# Fitting a minibinder to an acidic site on a Nudix protein

A tyrosine stands among glutamates on one helix of our target, a MutT/nudix family protein from Bacillota. The site around it is largely acidic, and facing it is a minibinder of 82 residues.

Target sequence: MGYIMDLRKELPNPHRQLIMCSAGIIIIDKKGRVLLQKRTDNNKWGLPGGSLELGESFEEAAIREAYEEVGLKVKSLSLFNVYSGKECYNKYPNGDEIYNASSIFISNDYEGEVVLDGEESADAVFFNKIDIPPLEEVNPPDRIVIKDIIEKLNIEKYI

Starting binder: SYDYLLSPEQRVQRRLRRLSRRMARRGEDPGGESGAAKLFRRLLARLRRFLASGDSSPEIAAGMRQLLAELERRFPAFFAAQ

The two are predicted to dock like this:
């Protein structure tokens, strides 16, 4: 991530469109509930996840983000879906434009209990599928994934 | 989940600063066995690795050193035992 921001400083057009790789993770508890966290920057719900660091696989990034964002040590995971293309476009407040290519994993095999990072983490909640917040309350990059969770995820496979 | 505007170093700094404030309010020791203490030590180790690598910009490295000094003041017994 700092890598991309540093690279932009060397570009002739520092705001030009780029592709960024990231990983996220659907964490499911024994009751079939999906973990979402409320972001402190925009007050929207989303999955644990973030951009790859140099040398990381998608799996390693998903595991790292689960631990560092919500305190859960994921022991095994499988691929849920890959998201890329026009629907994964974002323009940031500083004018930077990114097409995000992300791998979303799913796990019901983890240790620990949710650890919030302190005073600024609003919430981390396990939602029943029917109680997942409406898409306007979901962080925009996570909306396509949340739609797929609601429409396609077979919860019984993971309980 | 996507904090595009922050470097990996800055994400670690933000998380470690927030976690340290939470731990101080609750009287938690970074050397203990709670989930928060274990996460603190992991994030601290990451911060130290970033500093040791020499790959961070001077501005980001200065921010990390400033945080390290702040943590040493907040948890003097833990850092003295290091």
């Amino acid at each position: 991530m700092g890598y991309i921001m540093d690279l932009r400083k060397e570009l002739p057009n520092p705001h030009r469109q780029l592709i960024m790789c990231s990983a996220g993770i659907i964490i499911i508890d024994k009751k079939g509930r999906v973990l979402l966290q409320k972001r402190t920057d925009n007050n929207k719900w989303g999955l644990p996840g973030g951009s790859l660091e140099l040398g990381e696989s998608f799996e390693e990034a998903a595991i790292r983000e689960a631990y560092e964002e919500v305190g859960l040590k994921v022991k095994s995971l499988s691929l849920f879906n890959v998201y890329s293309g026009k629907e994964c476009y974002n323009k940031y407040p500083n004018g930077d434009e990114i097409y995000n290519a992300s791998s979303i994993f799913i796990s019901n095999d983890y240790e620990g209990e949710v650890v919030l990072d302190g005073e600024e983490s609003a919430d981390a909640v396990f939602f029943n599928k029917i109680d997942i917040p409406p898409l306007e309350e979901v962080n925009p990059p996570d909306r396509i994934v949340i739609k797929d969770i609601i429409e396609k995820l077979n919860i019984e496979k993971y309980i | 989940s996507y904090d595009y505007l922050l470097s990996p170093e800055q994400r670690v700094q933000r998380r470690l600063r927030r976690l340290s404030r939470r731990m101080a309010r609750r009287g938690e020791d970074p050397g203990g066995e709670s989930g928060a203490a274990k996460l603190f030590r992991r994030l601290l180790a990451r911060l130290r690795r970033f500093l040791a690598s020499g790959d961070s910009s001077p501005e980001i490295a200065a921010g990390m050193r400033q945080l390290l000094a702040e943590l040493e003041r907040r948890f003097p017994a833990f850092f003295a035992a290091q």

Every structure and outcome here is computed, and none has been tested at the bench. All edits are to the binder, and each variant is compared with the parent sequence, the best design so far.

## Arginine 46 to methionine

If we change arginine 46 to methionine, does the binder lose grip? Prediction: yes, its grip loosens.

Arg46, on the binder's second helix, forms salt bridges with target Glu53 and Glu68. Methionine is long but uncharged, so losing those bridges is the likely cost. The variant cannot be placed reliably on the target.

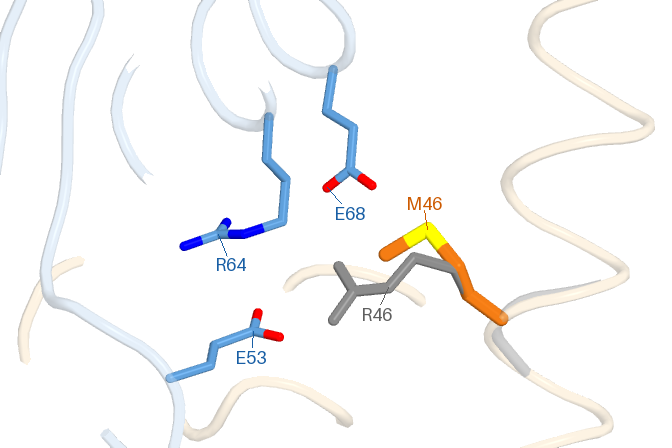
Arginine 46 to methionine, overlaid on the parent's pose, with the old side chain gray, the new one orange and target Glu53, Arg64 and Glu68 blue. These views use one predicted model apiece and draw its polar contacts as dashes; a bond that most other predictions lack is treated as absent in the text.

## Proline 8 to glutamate, arginine 18 to lysine

Does changing proline 8 to glutamate and arginine 18 to lysine make binding worse? Prediction: yes, far worse.

In the parent's first helix, Pro8 rests against target Met1 and Glu53, while Arg18 pairs with target Asp117. A new glutamate might repel Glu53, but the variant's placement is uncertain and neither edit is tested alone.

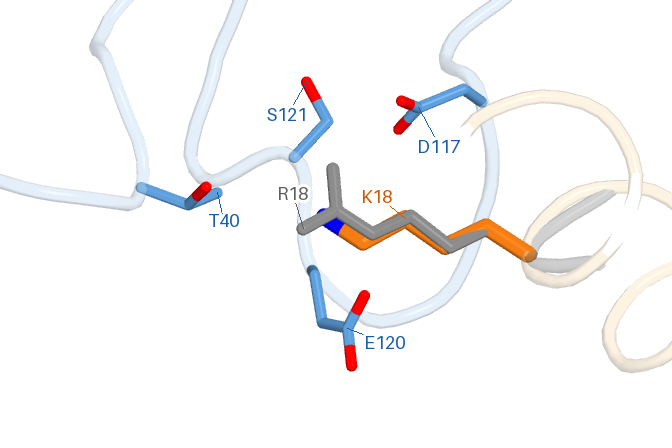
Arginine 18 to lysine, overlaid on the parent's pose near target Asp117 and Glu120.

## Arginine 11 to tyrosine

Is the effect of arginine 11 to tyrosine on affinity positive, negative, or null? Prediction: negative.

Arg11 reaches from the binder's first helix to target Glu65 and Glu69. No dependable pose emerges with tyrosine, whose neutral ring presumably cannot replace those salt bridges.

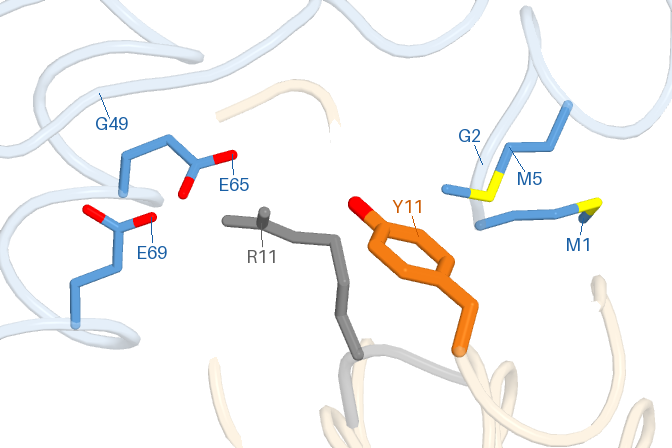
Arginine 11 to tyrosine, with target Met1, Glu65 and Glu69.

## Glycine 35 to arginine

Would changing glycine 35 to arginine loosen the binder's hold? Prediction: yes, it would.

Gly35, in the second helix, only grazes target Val115. Arginine may be too bulky there, although the variant's own contacts are unresolved.

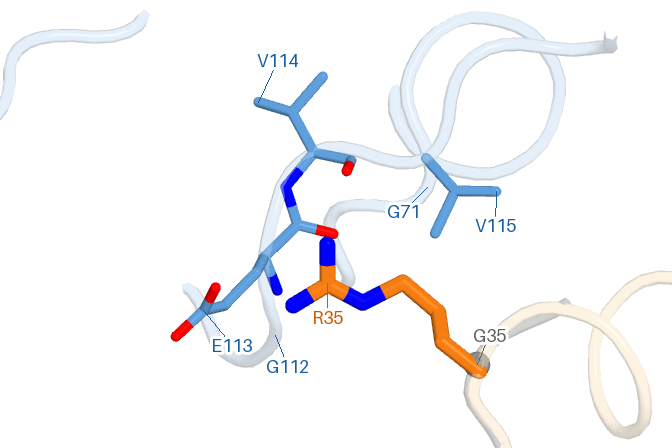
Glycine 35 to arginine, overlaid on the parent's pose near target Gly71, Glu113 and Val115.

## Tyrosine 4 to methionine, arginine 18 to lysine

With tyrosine 4 to methionine and arginine 18 to lysine, is binding going to suffer? Prediction: yes, severely.

From a binder loop, Tyr4 nestles among target Ile4, Met5, Met20, Tyr92 and Ile98 and hydrogen bonds to Arg8 and Asp96. Methionine lacks both the ring and the hydroxyl. Yet the lysine edit, which could disturb the bridge to target Asp117, may share the blame, and no clear pose settles the matter.

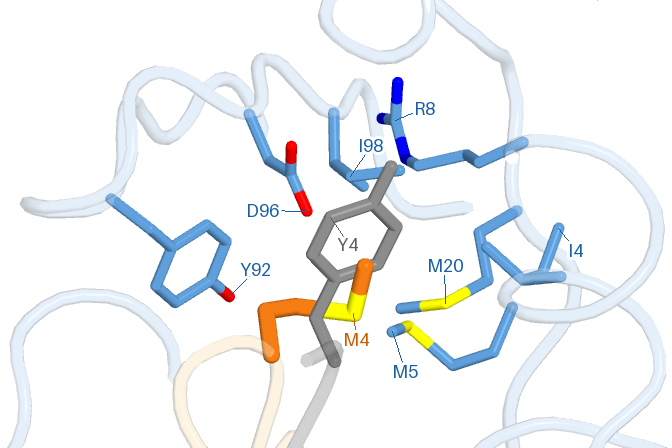
Tyrosine 4 to methionine, with target Arg8, Met20, Tyr92 and Asp96.

## Leucine 5 to alanine, arginine 15 to methionine

Do leucine 5 to alanine and arginine 15 to methionine together have a positive, negative, or null effect on affinity? Prediction: strongly negative.

The binder's loop residue Leu5 merely brushes target Pro93 and Asn94, whereas first-helix Arg15 bridges target Glu65, Glu68 and Glu69. The lost charge is the likelier cause, though the edits come together and leave the pose in doubt.

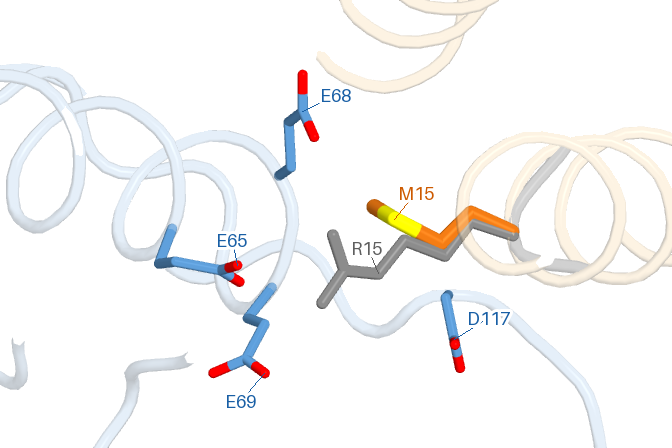
Arginine 15 to methionine, overlaid on the parent's pose near target Glu65, Glu68 and Glu69.

## Arginine 11 to valine

If we change arginine 11 to valine, does the grip slip? Prediction: yes, it loosens greatly.

Again the charge facing target Glu65 and Glu69 disappears, along with any trustworthy pose. Valine is also short and poorly suited to helices, which may explain why it fares worse than tyrosine.

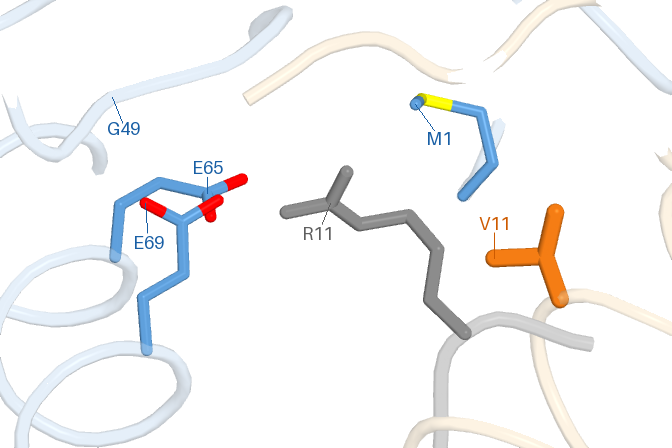
Arginine 11 to valine, with target Glu65 and Glu69.

## Glycine 32 to alanine, arginine 42 to tyrosine

Is a variant with glycine 32 to alanine and arginine 42 to tyrosine going to bind worse? Prediction: no, far better.

On the binder's second helix, Arg42 lies against target Tyr67 and pairs with Glu68. Tyr42 lies against both and hydrogen bonds to Glu68, while binder Arg22 gains contacts with target Leu116 and the Gly118 backbone. The ring may fit this helical surface better. Binder position 32 makes no lasting contact before or after, but alanine could stiffen its loop, so neither edit earns sole credit. Both enter the parent sequence.

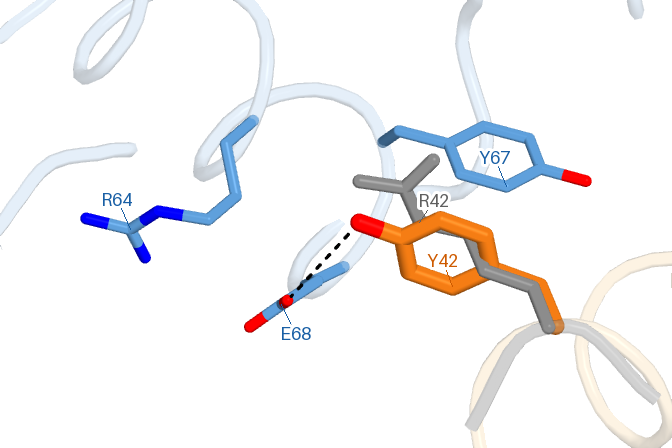
Arginine 42 to tyrosine, with target Arg64, Tyr67 and Glu68.

## Arginine 18 to alanine

Is arginine 18 to alanine positive, negative, or null for affinity? Prediction: positive.

The salt bridge to target Asp117 goes, and alanine tucks against Asp117 and Glu119. Binder Arg14 and Arg15 gain contacts with target Glu120, although Arg11 loses its bridge to target Glu69. A small side chain perhaps lets this acidic loop settle against the first helix. Ala18 is carried forward.

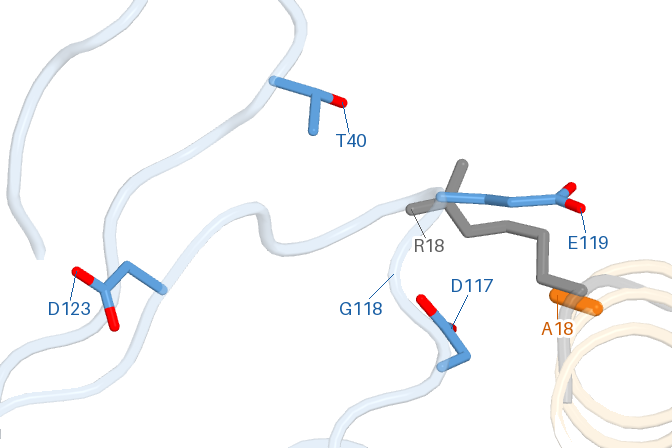
Arginine 18 to alanine, with target Asp117, Gly118 and Glu119.

## Alanine 18 to lysine

Would changing alanine 18 to lysine cost the binder grip? Prediction: yes, its hold weakens.

Lysine pairs with target Asp123 but gives up alanine's fit against Asp117 and Glu119, and binder Arg15 loses its bridge to target Glu120. The new charge pair apparently does not repay those losses.

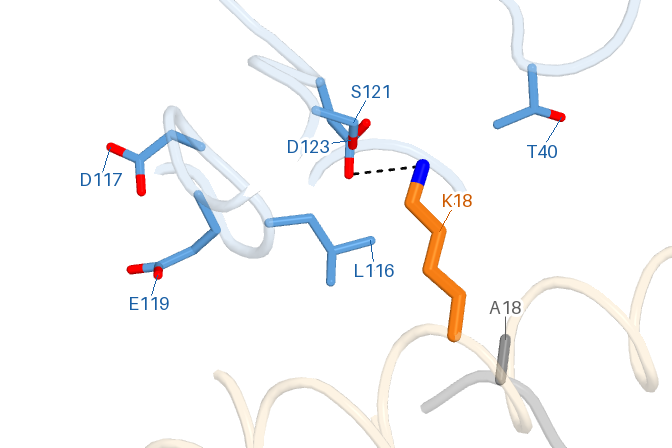
Alanine 18 to lysine, with target Asp117, Glu119 and Asp123.

## Tyrosine 2 to methionine, glutamine 66 to glutamate

Will tyrosine 2 to methionine with glutamine 66 to glutamate make binding worse? Prediction: no, it is about equal.

In the parent's opening loop, Tyr2 now only skims target Arg39 and Asp41; methionine settles against Asp41. Position 66, on the binder's third helix, has no stable target contact either way. Neither edit is kept.

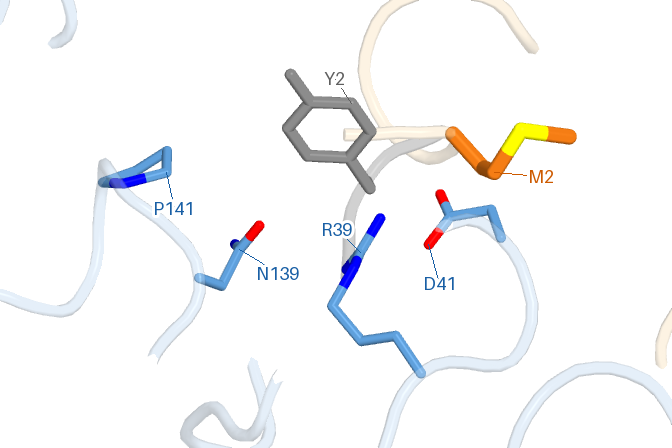
Tyrosine 2 to methionine, with target Arg39 and Asp41.

## Arginine 14 to lysine

What is the effect of arginine 14 to lysine on affinity: positive, negative, or null? Prediction: essentially null.

On the first helix, lysine still leans on target Glu120 but lacks arginine's salt bridge. That bridge seems dispensable, perhaps because binder Arg15 engages the same glutamate. The parent sequence stands.

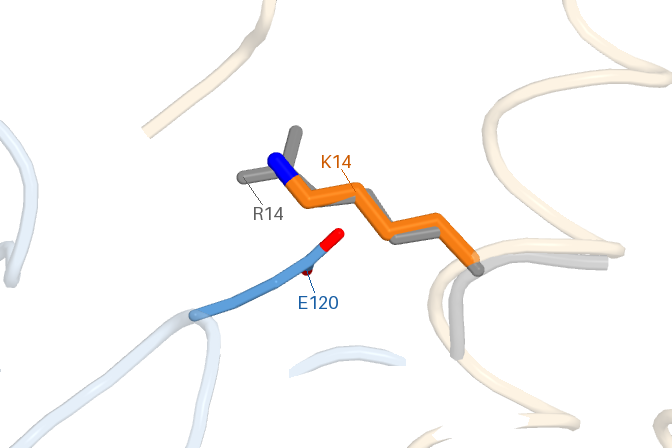
Arginine 14 to lysine, with target Glu120.

## Leucine 5 to glutamate, lysine 38 to glutamate

If we change leucine 5 to glutamate and lysine 38 to glutamate, is grip lost? Prediction: no, it stays about the same.

Binder position 5 remains at the fringe of target Met5 and Asn94. Second-helix position 38 trades a glancing contact with target Tyr67 for a salt bridge to Lys73. Water may compete with such a peripheral pair. Neither edit is retained.

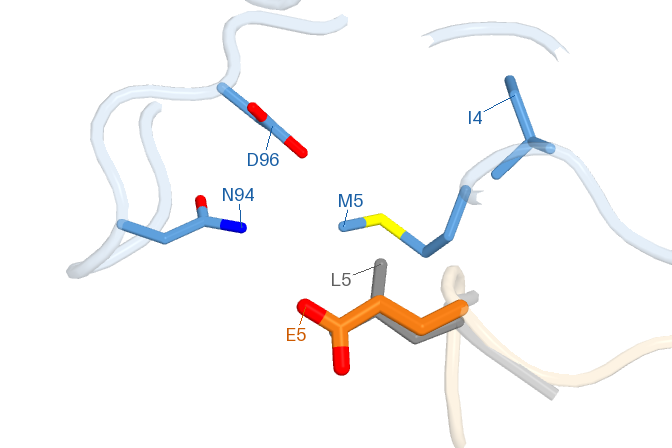
Leucine 5 to glutamate, with target Met5 and Asn94.

## Tyrosine 2 to serine

Is the tyrosine 2 to serine variant going to bind worse? Prediction: no, about equally.

Serine, like tyrosine, scarcely reaches target Arg39 and Asp41, suggesting that this ring contributes little. The parent sequence is unchanged.

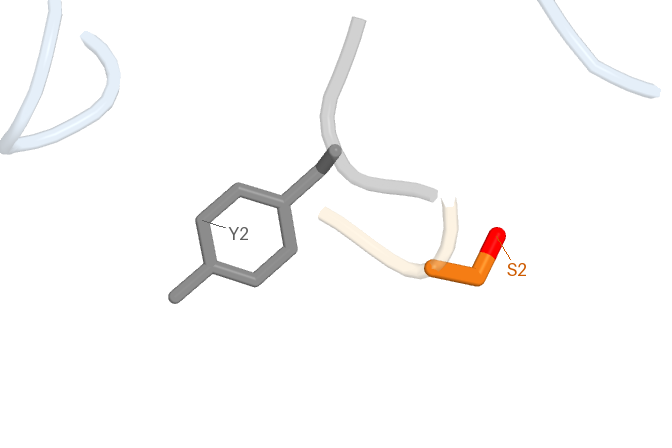
Tyrosine 2 to serine, with the parent overlaid on the new pose and no target residue near enough to draw.

## Glycine 35 to asparagine

Does glycine 35 to asparagine have a positive, negative, or null effect on affinity? Prediction: roughly null.

Asparagine lightly touches target Gly112 and Glu113 as well as Val115. There seems to be room for a modest side chain, whereas arginine is unfavorable in the starting binder. Glycine stays.

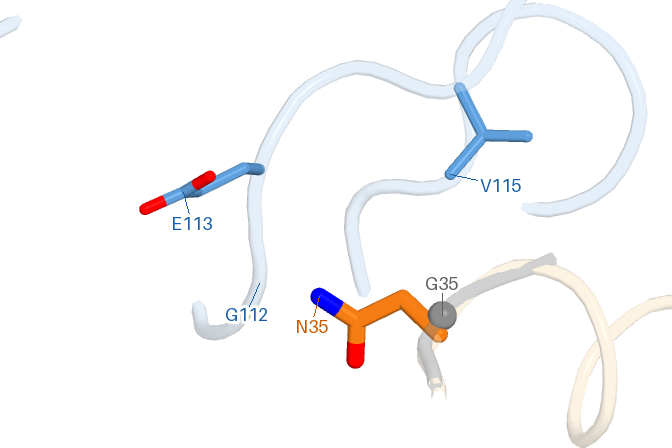
Glycine 35 to asparagine, with target Gly112, Glu113 and Val115.

## Alanine 18 to aspartate, arginine 46 to lysine

Would alanine 18 to aspartate plus arginine 46 to lysine weaken the grip? Prediction: yes, it loosens.

Binder Lys46 preserves the bridges to target Glu53 and Glu68, but Asp18 loses touch with target Asp117 and Glu119. Repulsion from that acidic loop is plausible, though a cost from lysine cannot be excluded.

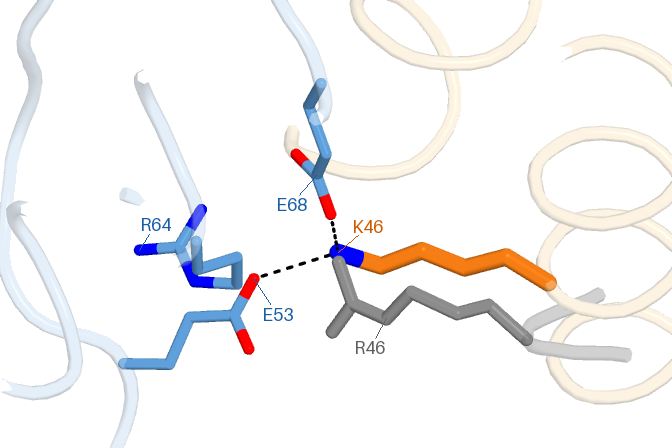
Arginine 46 to lysine, with target Glu53, Arg64 and Glu68.

## Alanine 18 to histidine

Does the alanine 18 to histidine variant bind worse? Prediction: yes, worse.

Histidine keeps contact with target Asp117 and Glu119 and adds a hydrogen bond to the latter. But binder Arg15 lacks its bridge to target Glu120, just as with arginine or lysine at position 18. Bulk again looks like the problem.

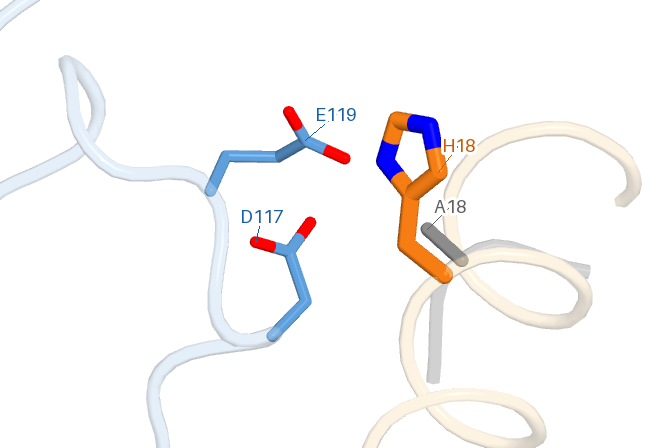
Alanine 18 to histidine, with target Asp117 and Glu119.

## Alanine 61 to arginine

Is the effect of alanine 61 to arginine on affinity positive, negative, or null? Prediction: about null.

Neither side chain engages the target from this third-helix position. Positive charge apparently needs a partner within reach, and the edit is dropped.

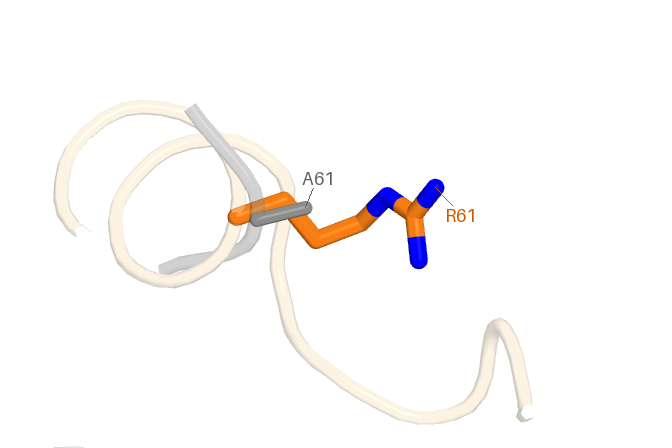
Alanine 61 to arginine, with no target residue near enough to draw.

## What this target wants

The best design combines glycine 32 to alanine, arginine 42 to tyrosine and arginine 18 to alanine. Its interface is modelled with confidence, and it is predicted to bind far better than the starting binder.

Final sequence: SYDYLLSPEQRVQRRLRALSRRMARRGEDPGAESGAAKLFRYLLARLRRFLASGDSSPEIAAGMRQLLAELERRFPAFFAAQ

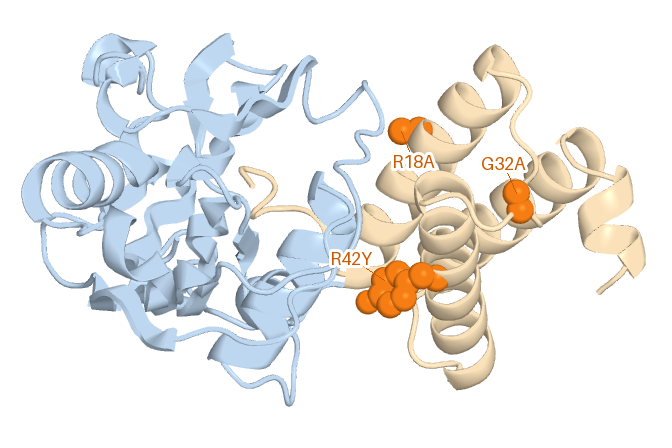
The final complex, with the target pale blue, the binder pale orange and side chains that differ from the start as orange spheres.

The predictions favor positive side chains at binder positions 11, 15 and 46, facing the target's cluster of Glu53, Glu65, Glu68 and Glu69. They also favor Tyr4 in the pocket around target Met20 and Asp96, and Tyr42, accompanied by Ala32, against target Tyr67 and Glu68, where binder Leu39 and Leu43 also rest. The evidence for positions 4, 15, 32 and 42 comes from paired edits.

Binder positions 2, 5, 14, 38, 61 and 66 tolerate the edits tried on the final parent. Position 18 is more selective, with small, neutral alanine faring best. The predictions argue against bulk or charge there, against arginine at 35, and against neutralizing the arginines that face the glutamate cluster.